# Reading a Binder Residue by Residue: A Minibinder against a DUF1871 Domain Protein

The target is a DUF1871 domain-containing protein from Planctomycetia. The binder is a 93-residue helical minibinder.

Target sequence: MADLYEVVREAVHTKWDPIGIGESALELGEYDSYVSGLCNLLRSNPSEVEVFGYLWIVETDSLGLMGNRQATEQFAKWLRELVST

Starting binder sequence: MLEEKILEKLIAIAKAELEALDTLIEVFEEVAEEDSEEEKEALNEALKEASEASKQPKAIYRFSERSGSVELTLEFLKRYRERYEENLEELLQ

Co-folded model of the target and the binder:
Amino acid sequence: MADLYEVVREAVHTKWDPIGIGESALELGEYDSYVSGLCNLLRSNPSEVEVFGYLWIVETDSLGLMGNRQATEQFAKWLRELVST
Amino acid sequence: MLEEKILEKLIAIAKAELEALDTLIEVFEEVAEEDSEEEKEALNEALKEASEASKQPKAIYRFSERSGSVELTLEFLKRYRERYEENLEELLQ
């Protein structure tokens, strides 16, 4: 499997991107500070709800957004499936 | 469903948030046009102080510091405003 950090980092910036910055997000590493914690969570065999909870706190507390529940739920599901065998 | 009075208050808050972002966008547009290092520094200091007190200025300040560009931060602000505008639109449905 590719390095989990690299896959998650790219996905957070290009698949999720909750602010909607676009290509500049990845180049500037806008969400980099959350990637390691997310990877640690994903390695712990989390429930989809636990992944959503992490992302929701990033979105609403760290980024100061109201949150897009549907998009964040879809991304949490995608991440959970990414690490499932 | 929310009560009508609660919904009215949430709409007022969302509109106030959009107005605040519009004011910041206007300030960034003026600073970008003036291209004055003195005004850029003053804006950055004001944003840094606001970022210590609130989440929204903190996200904006972090992007401003990372990009080092008033023009890129202006584009960030416009995207950030779009998210708040979507919230208002949902409340008005």
């Amino acid at each position: 499997m590719a390095d989990l950090y690299e896959v998650v980092r790219e996905a957070v910036h290009t698949k999720w991107d909750p602010i909607g910055i676009g290509e500049s997000a990845l180049e500037l590493g806008e969400y980099d500070s959350y990637v390691s914690g997310l990877c640690n969570l994903l390695r712990s065999n989390p429930s989809e709800v636990e992944v959503f909870g992490y992302l929701w706190i990033v979105e609403t507390d760290s980024l100061g957004l109201m949150g897009n529940r549907q998009a964040t739920e879809q991304f949490a599901k995608w991440l959970r499936e990414l690490v499932s065998t | 469903m929310l009560e009508e009075k609660i919904l009215e208050k949430l709409i007022a808050i969302a509109k106030a948030e959009l107005e605040a972002l519009d004011t910041l966008i206007e300030v960034f547009e003026e600073v970008a046009e003036e291209d004055s290092e003195e005004e850029k520094e003053a804006l950055n200091e004001a944003l840094k102080e606001a970022s210590e007190a609130s989440k929204q200025p903190k996200a904006i300040y972090r992007f401003s510091e990372r990009s080092g560009s008033v023009e890129l931060t202006l584009e960030f602000l416009k995207r950030y405003r779009e998210r708040y505008e979507e919230n208002l639109e949902e409340l008005l449905q």

Every structure and every change in binding described here is computed: a structure prediction model scores the interface of each variant, and nothing has been measured in the laboratory.

The starting design has no reliable placement on the target, so we cannot say which of its residues touch what. We can still read its sequence. Ile13 lies in helix 1 and Ala59 in helix 3, while helix 4 carries a mixture of aromatic, aliphatic and charged residues. Each trial below changes one or two binder residues in the parent sequence, meaning the best design so far.

## Trial 1: Ile13→Glu and Asn87→Gln

Ile13 is in helix 1 and Asn87 is in helix 4. With no trustworthy pose for the parent sequence, their earlier contacts are unknown.

If we introduce both mutations, what we will see is tighter predicted binding, so both are carried forward. The complex now has a confident pose. Gln87 hydrogen-bonds to target Glu59 and to the backbone of target Met66 and Gly67, and also packs against those last two. Glu13 has no lasting contact. Glutamine's polar side chain probably suits this spot, but the trial does not separate the two mutations.

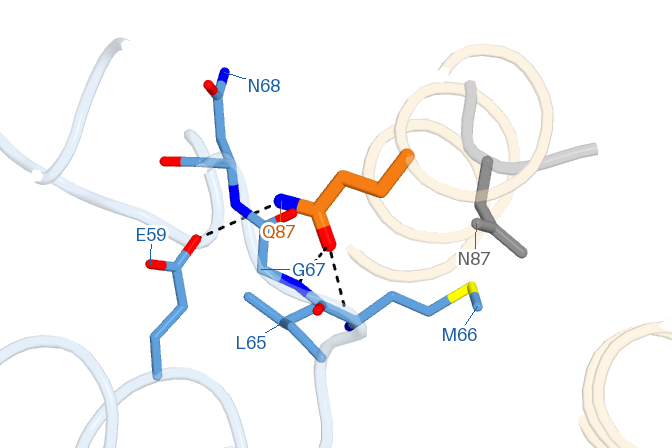
Close-up of Asn87→Gln, with the old side chain in gray, the new one in orange, and target residues Glu59, Leu65, Met66, Gly67 and Asn68 in blue. Here and below, any dashes link polar atoms that lie close in one sampled model; the text follows the consensus of the predictions, so the two can differ.

## Trial 2: Arg66→Lys and Ser67→Asn

Both residues are in helix 3. Arg66 hydrogen-bonds to the backbone of target Leu28 and Gly29 and rests against Gly29. Ser67 makes only a slight contact with target Leu28.

Here's the takeaway for the pair: predicted binding deteriorates, and the parent sequence stays as it was. The model no longer places the complex with confidence, so there are no new contacts to read. Which mutation is responsible remains open.

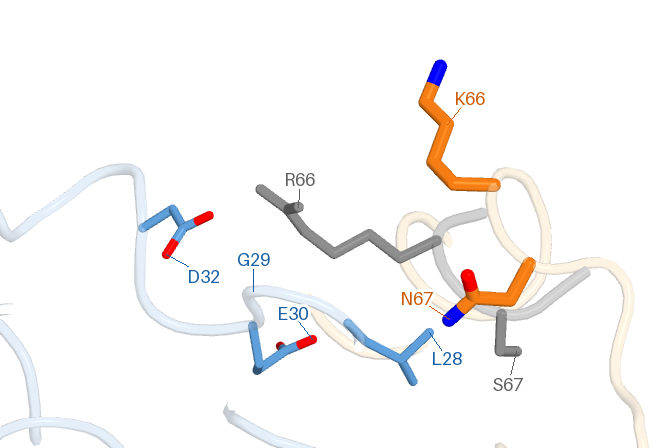
Close-up of Arg66→Lys and Ser67→Asn, laid onto the earlier design's pose, with target residues Leu28, Gly29, Glu30 and Asp32.

## Trial 3: Lys15→Glu and Ala59→Val

Lys15, in helix 1, has no steady contact with the target. Ala59, in helix 3, packs against target Leu63.

What is modeled in this case is a pair of mutations that appears to enhance binding to the target, and both join the parent sequence. Val59 keeps the contact with Leu63, Glu15 still touches nothing steadily, and binder Arg83 now packs on target Ile19. Valine's larger nonpolar side chain may suit Leu63 better, though Lys15→Glu could also contribute.

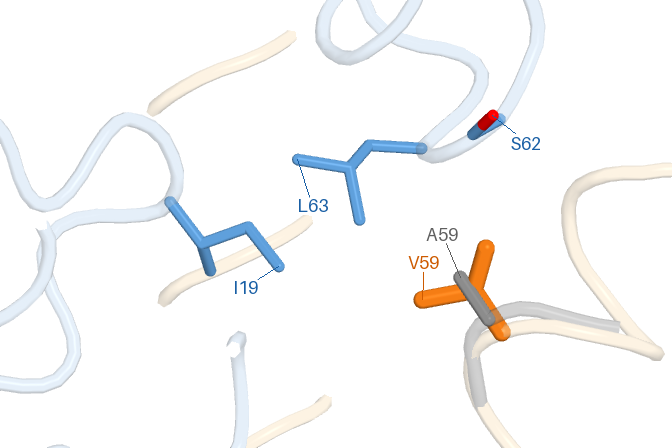
Close-up of Ala59→Val, with target residues Ile19, Ser62 and Leu63.

## Trial 4: Lys55→Arg and Phe76→Ile

Lys55, in helix 3, forms a salt bridge with target Asp61 and packs on Asp61 and Gly64. Phe76, in helix 4, packs on target Ile19 and Ile21.

Predicted binding strength for this double variant seems far lower than for the running best, so neither mutation is kept. The confident pose is lost. Arginine keeps the positive charge, so the loss of Phe76's aromatic ring may matter more, but the trial cannot settle that.

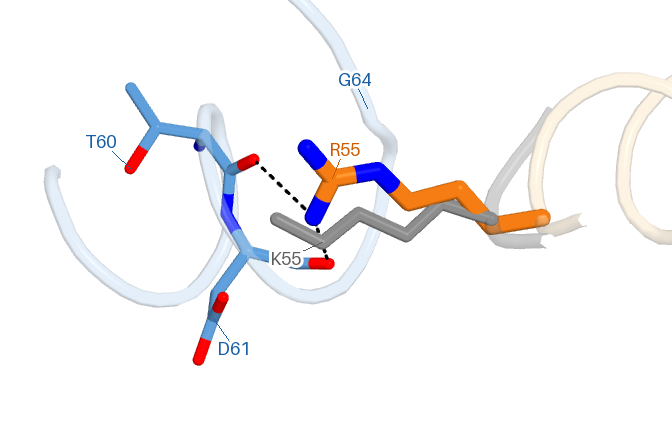
Close-up of Lys55→Arg, with target residues Thr60, Asp61 and Gly64.

## Trial 5: Glu34→Ala

Glu34 sits in helix 1 and has no steady contact with the target.

Bearing the Glu34→Ala substitution, the binder is predicted to bind the target far less strongly, and the parent sequence is unchanged. Again the confident pose disappears. The contacts offer no explanation, since Glu34 was not touching the target to begin with.

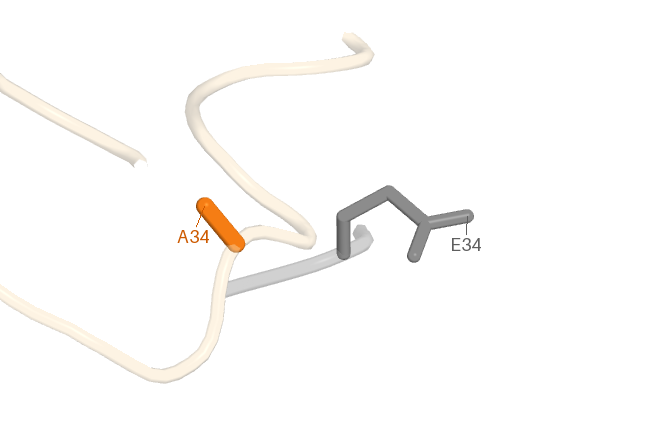
Close-up of Glu34→Ala, laid onto the earlier design's pose, with no target residue close enough to be drawn.

## Trial 6: Leu92→Ile

Leu92 is near the end of helix 4 and makes no steady contact with the target.

If we introduce Leu92→Ile, what we will see is tighter binding, as the model predicts it, and the mutation is carried forward. Ile92 is also without a steady contact. Elsewhere, binder Gln56 gains a hydrogen bond to the backbone of target Gly64, but how a change at position 92 would bring this about is not evident.

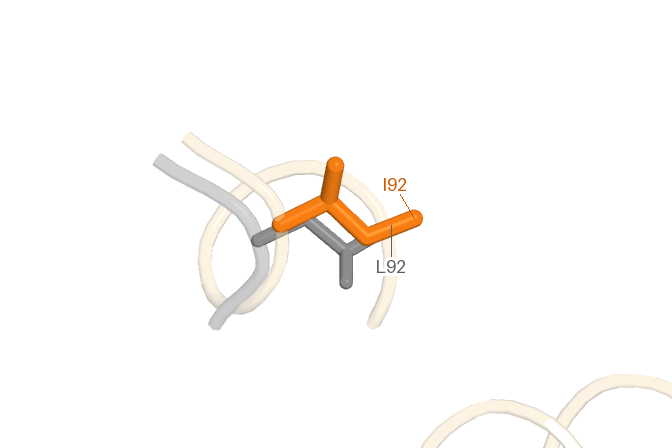
Close-up of Leu92→Ile, with no target residue close enough to be drawn.

## Trial 7: Glu17→Asn and Leu91→Phe

Glu17, in helix 1, has no steady target contact. Leu91, in helix 4, only grazes target Met66.

Here's the takeaway for this pair: predicted binding improves, and both mutations enter the parent sequence. Phe91 now packs properly against Met66, while Asn17 remains without a steady contact. The larger aromatic side chain plausibly covers Met66 better, although the two mutations were not tested apart.

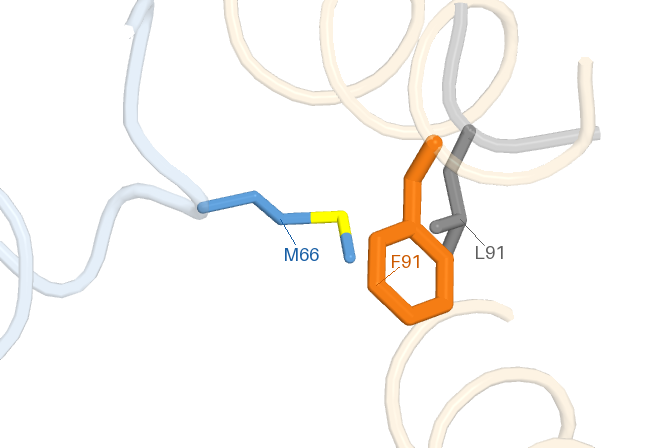
Close-up of Leu91→Phe, with target residue Met66.

## Trial 8: Arg66→Lys

Arg66 hydrogen-bonds to the backbone of target Leu28 and Gly29. This time the lysine arrives without a change at Ser67.

What is modeled in this case is Arg66→Lys, and it appears to leave binding to the target about the same; the parent sequence keeps its arginine. Lys66 hydrogen-bonds to the backbone of target Gly29 and Glu30 and forms a salt bridge with Glu30. Either positive side chain seems to serve here. That casts suspicion on Ser67→Asn in Trial 2, though the parent sequence has changed since then.

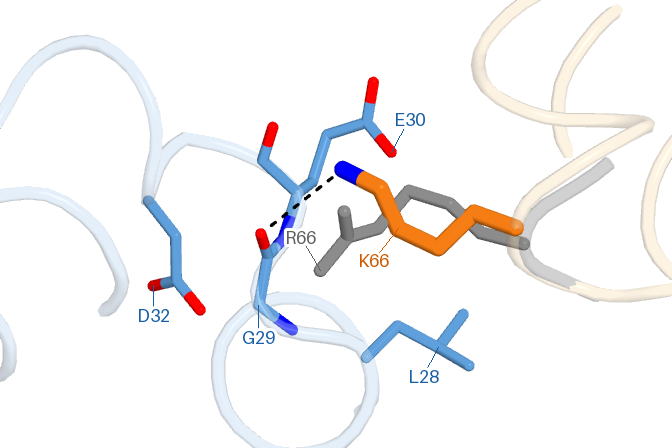
Close-up of Arg66→Lys, with target residues Leu28, Gly29, Glu30 and Asp32.

## Trial 9: Gln87→Thr

Gln87 hydrogen-bonds to the backbone of target Met66 and Gly67 and packs on both.

Predicted binding strength for the Gln87→Thr variant seems lower than for the running best, so glutamine stays. Thr87 packs on Met66, Gly67 and Asn68, but the hydrogen bonds are gone. Threonine is polar too, but shorter, and probably cannot replace them.

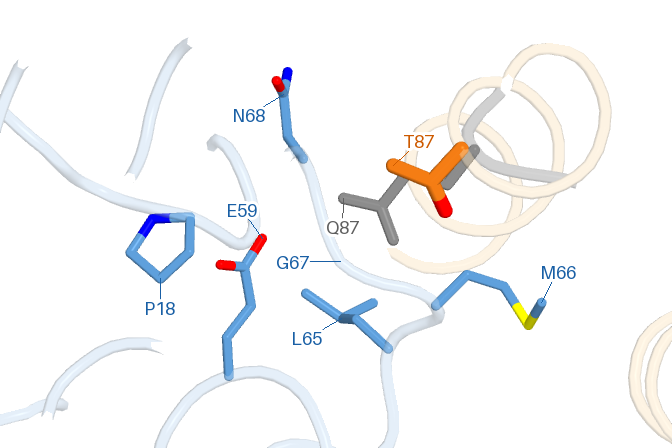
Close-up of Gln87→Thr, with target residues Pro18, Glu59, Leu65, Met66, Gly67 and Asn68.

## Trial 10: Gln87→Leu

The same glutamine, with the same backbone hydrogen bonds and packing, is now replaced by a nonpolar residue of similar size.

Bearing the Gln87→Leu substitution, the binder is predicted to bind the target less strongly, and the parent sequence stands. Leu87 packs on Met66, Gly67 and Asn68 but makes no hydrogen bond, and binder Ala14 loses its contact with Met66. Packing alone seems not to make up for the missing polar group.

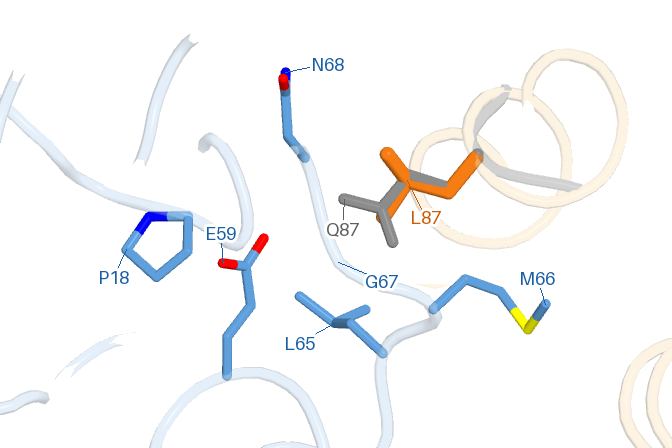
Close-up of Gln87→Leu, with target residues Pro18, Glu59, Leu65, Met66, Gly67 and Asn68.

## Trial 11: Leu88→Asp

Leu88, in helix 4, packs against target Met66.

If we introduce Leu88→Asp, what we will see is much looser predicted binding, and the mutation is dropped. No confident pose survives. A negative charge is a poor partner for nonpolar Met66, which likely explains much of the loss.

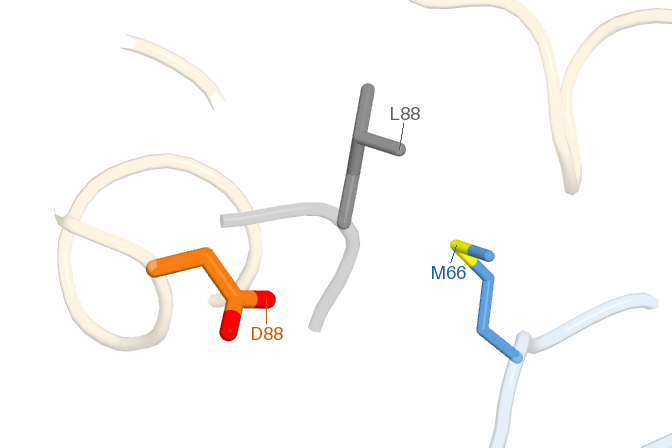
Close-up of Leu88→Asp, laid onto the earlier design's pose, with target residue Met66.

## Trial 12: Phe63→Met

Phe63, in helix 3, packs on target Leu28.

Here's the takeaway for Phe63→Met: predicted binding holds about steady, and the parent sequence retains phenylalanine. Met63 packs on target Ile19 instead. Binder Phe76 leaves Ile19 for target Ser24 and Leu28, and binder Arg83 gains a hydrogen bond to the backbone of target Asp17. One nonpolar side chain replaces another, and the neighboring contacts seem to compensate.

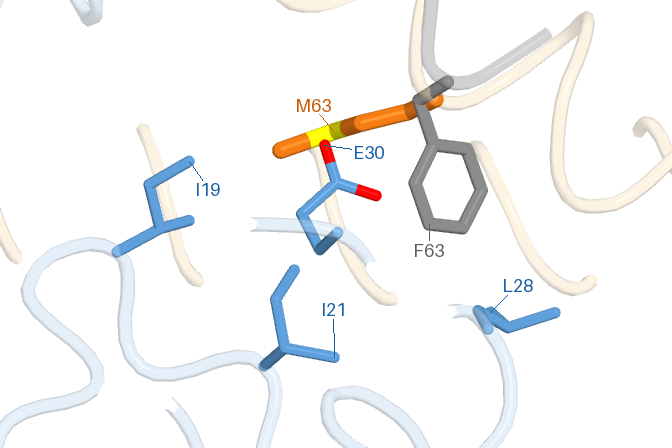
Close-up of Phe63→Met, with target residues Ile19, Ile21, Leu28 and Glu30.

## Trial 13: Arg66→Lys and Arg83→Lys

Arg66 hydrogen-bonds to the backbone of target Leu28 and Gly29. Arg83, in helix 4, hydrogen-bonds to the backbone of target Pro18 and packs on Ile19.

What is modeled in this case is a double lysine swap, and it appears to leave binding to the target roughly unaffected; neither mutation is adopted. Lys66 again bonds to the backbone of Gly29 and Glu30 and pairs with Glu30's charge. Lys83 keeps its packing on Ile19 but loses the hydrogen bond. The new salt bridge may offset that loss.

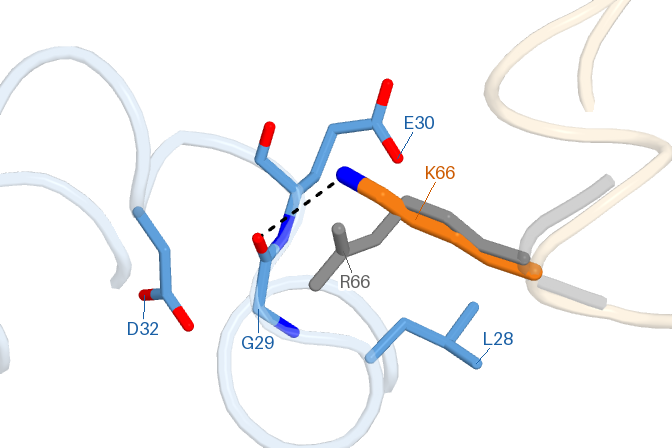
Close-up of Arg66→Lys, with target residues Leu28, Gly29, Glu30 and Asp32.

## Trial 14: Leu88→Phe

Leu88, the position probed with aspartate in Trial 11, packs on target Met66.

Predicted binding strength for the Leu88→Phe variant seems higher than for the running best, and the mutation is carried forward. Phe88 still packs on Met66, and binder Arg62 gains a hydrogen bond to the backbone of target Ser62. A larger nonpolar side chain probably suits Met66, consistent with the poor showing of aspartate.

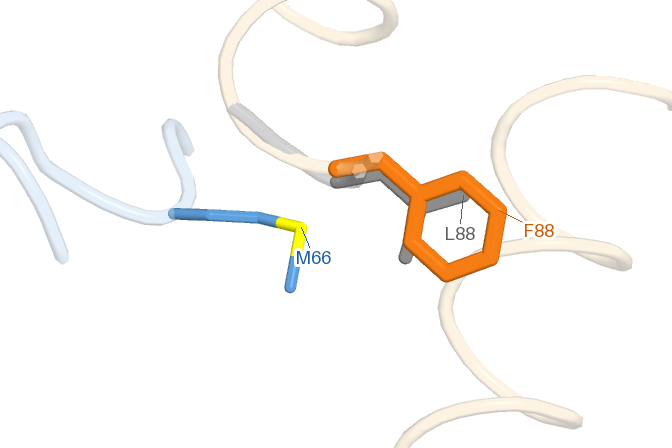
Close-up of Leu88→Phe, with target residue Met66.

## Trial 15: Leu10→Met

Leu10, in helix 1, has no steady contact with the target.

Bearing the Leu10→Met substitution, the binder is predicted to bind the target with about the same strength, so leucine remains. Met10 makes no steady contact either. Binder Arg79 gains a hydrogen bond to the backbone of target Gly20, without a visible benefit.

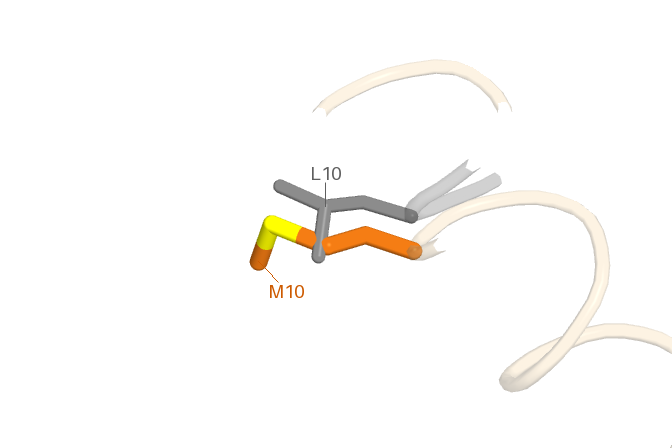
Close-up of Leu10→Met, with no target residue close enough to be drawn.

## Trial 16: Phe63→Leu and Tyr80→Trp

Phe63 packs on target Leu28. Tyr80, in helix 4, packs on target Ile19 and Leu65 and hydrogen-bonds to the backbone of Leu63 and Gly64.

If we introduce both mutations, what we will see is far looser predicted binding, and the parent sequence is unchanged. The confident pose is lost. Tryptophan lacks tyrosine's hydroxyl group and is bulkier, which may hurt here, but Phe63→Leu shares the blame until tested alone.

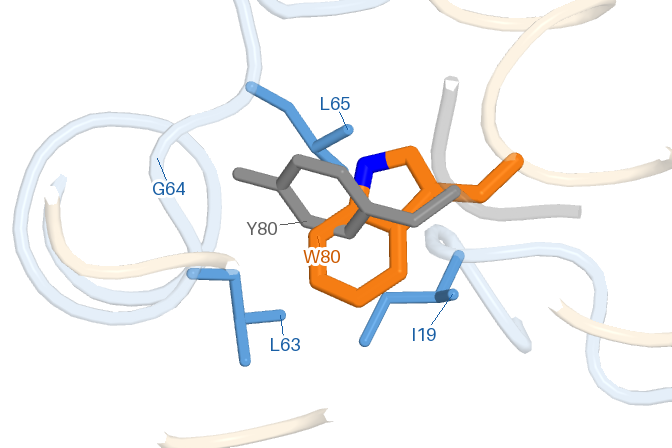
Close-up of Tyr80→Trp, with target residues Ile19, Leu63, Gly64 and Leu65.

## The best design and what this target wants

The best design is the parent sequence as it stood after Trial 14. It carries Ile13→Glu, Lys15→Glu, Glu17→Asn, Ala59→Val, Asn87→Gln, Leu88→Phe, Leu91→Phe and Leu92→Ile, and its predicted binding is far stronger than the starting design's.

Final binder sequence: MLEEKILEKLIAEAEANLEALDTLIEVFEEVAEEDSEEEKEALNEALKEASEASKQPKVIYRFSERSGSVELTLEFLKRYRERYEEQFEEFIQ

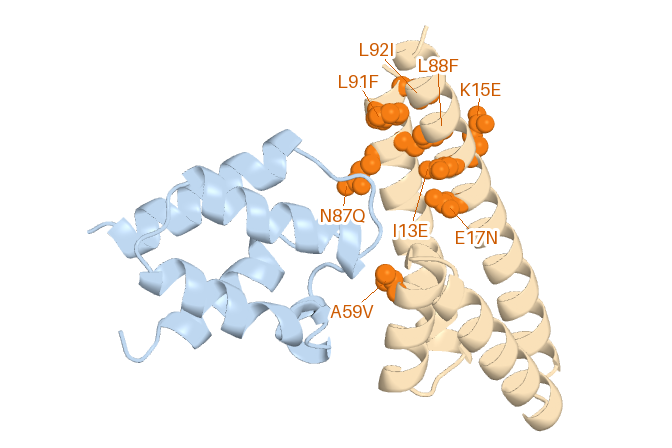
The whole final complex, with the target in pale blue, the binder in pale orange, and the side chains that differ from the start as orange spheres.

The predictions favor a binder that uses helices 3 and 4 as its main contact surface. Around target Met66, they favor large nonpolar side chains at positions 88 and 91; the case is clearest at 88, where phenylalanine was tested alone and aspartate fared very badly. Beside them, position 87 favors glutamine, which combines packing with hydrogen bonds to the target's backbone; threonine and leucine only pack, and both are predicted to be weaker.

Position 66 needs a positive charge near target Glu30, and arginine and lysine look interchangeable. Lys55 pairs with target Asp61, while Phe76 and Tyr80 cover the nonpolar stretch around Ile19. These three are best left alone, though each was changed only alongside another residue. Position 63 tolerates methionine; leucine there remains unresolved. At position 59, valine against Leu63 looks favorable, with the same caution about paired mutations.

What to avoid, then, is a negative charge facing Met66, or giving up Gln87's hydrogen bonds for packing alone. Glu34 also deserves respect: it touches nothing on the target, yet replacing it with alanine is predicted to be very costly, for reasons the contacts do not reveal.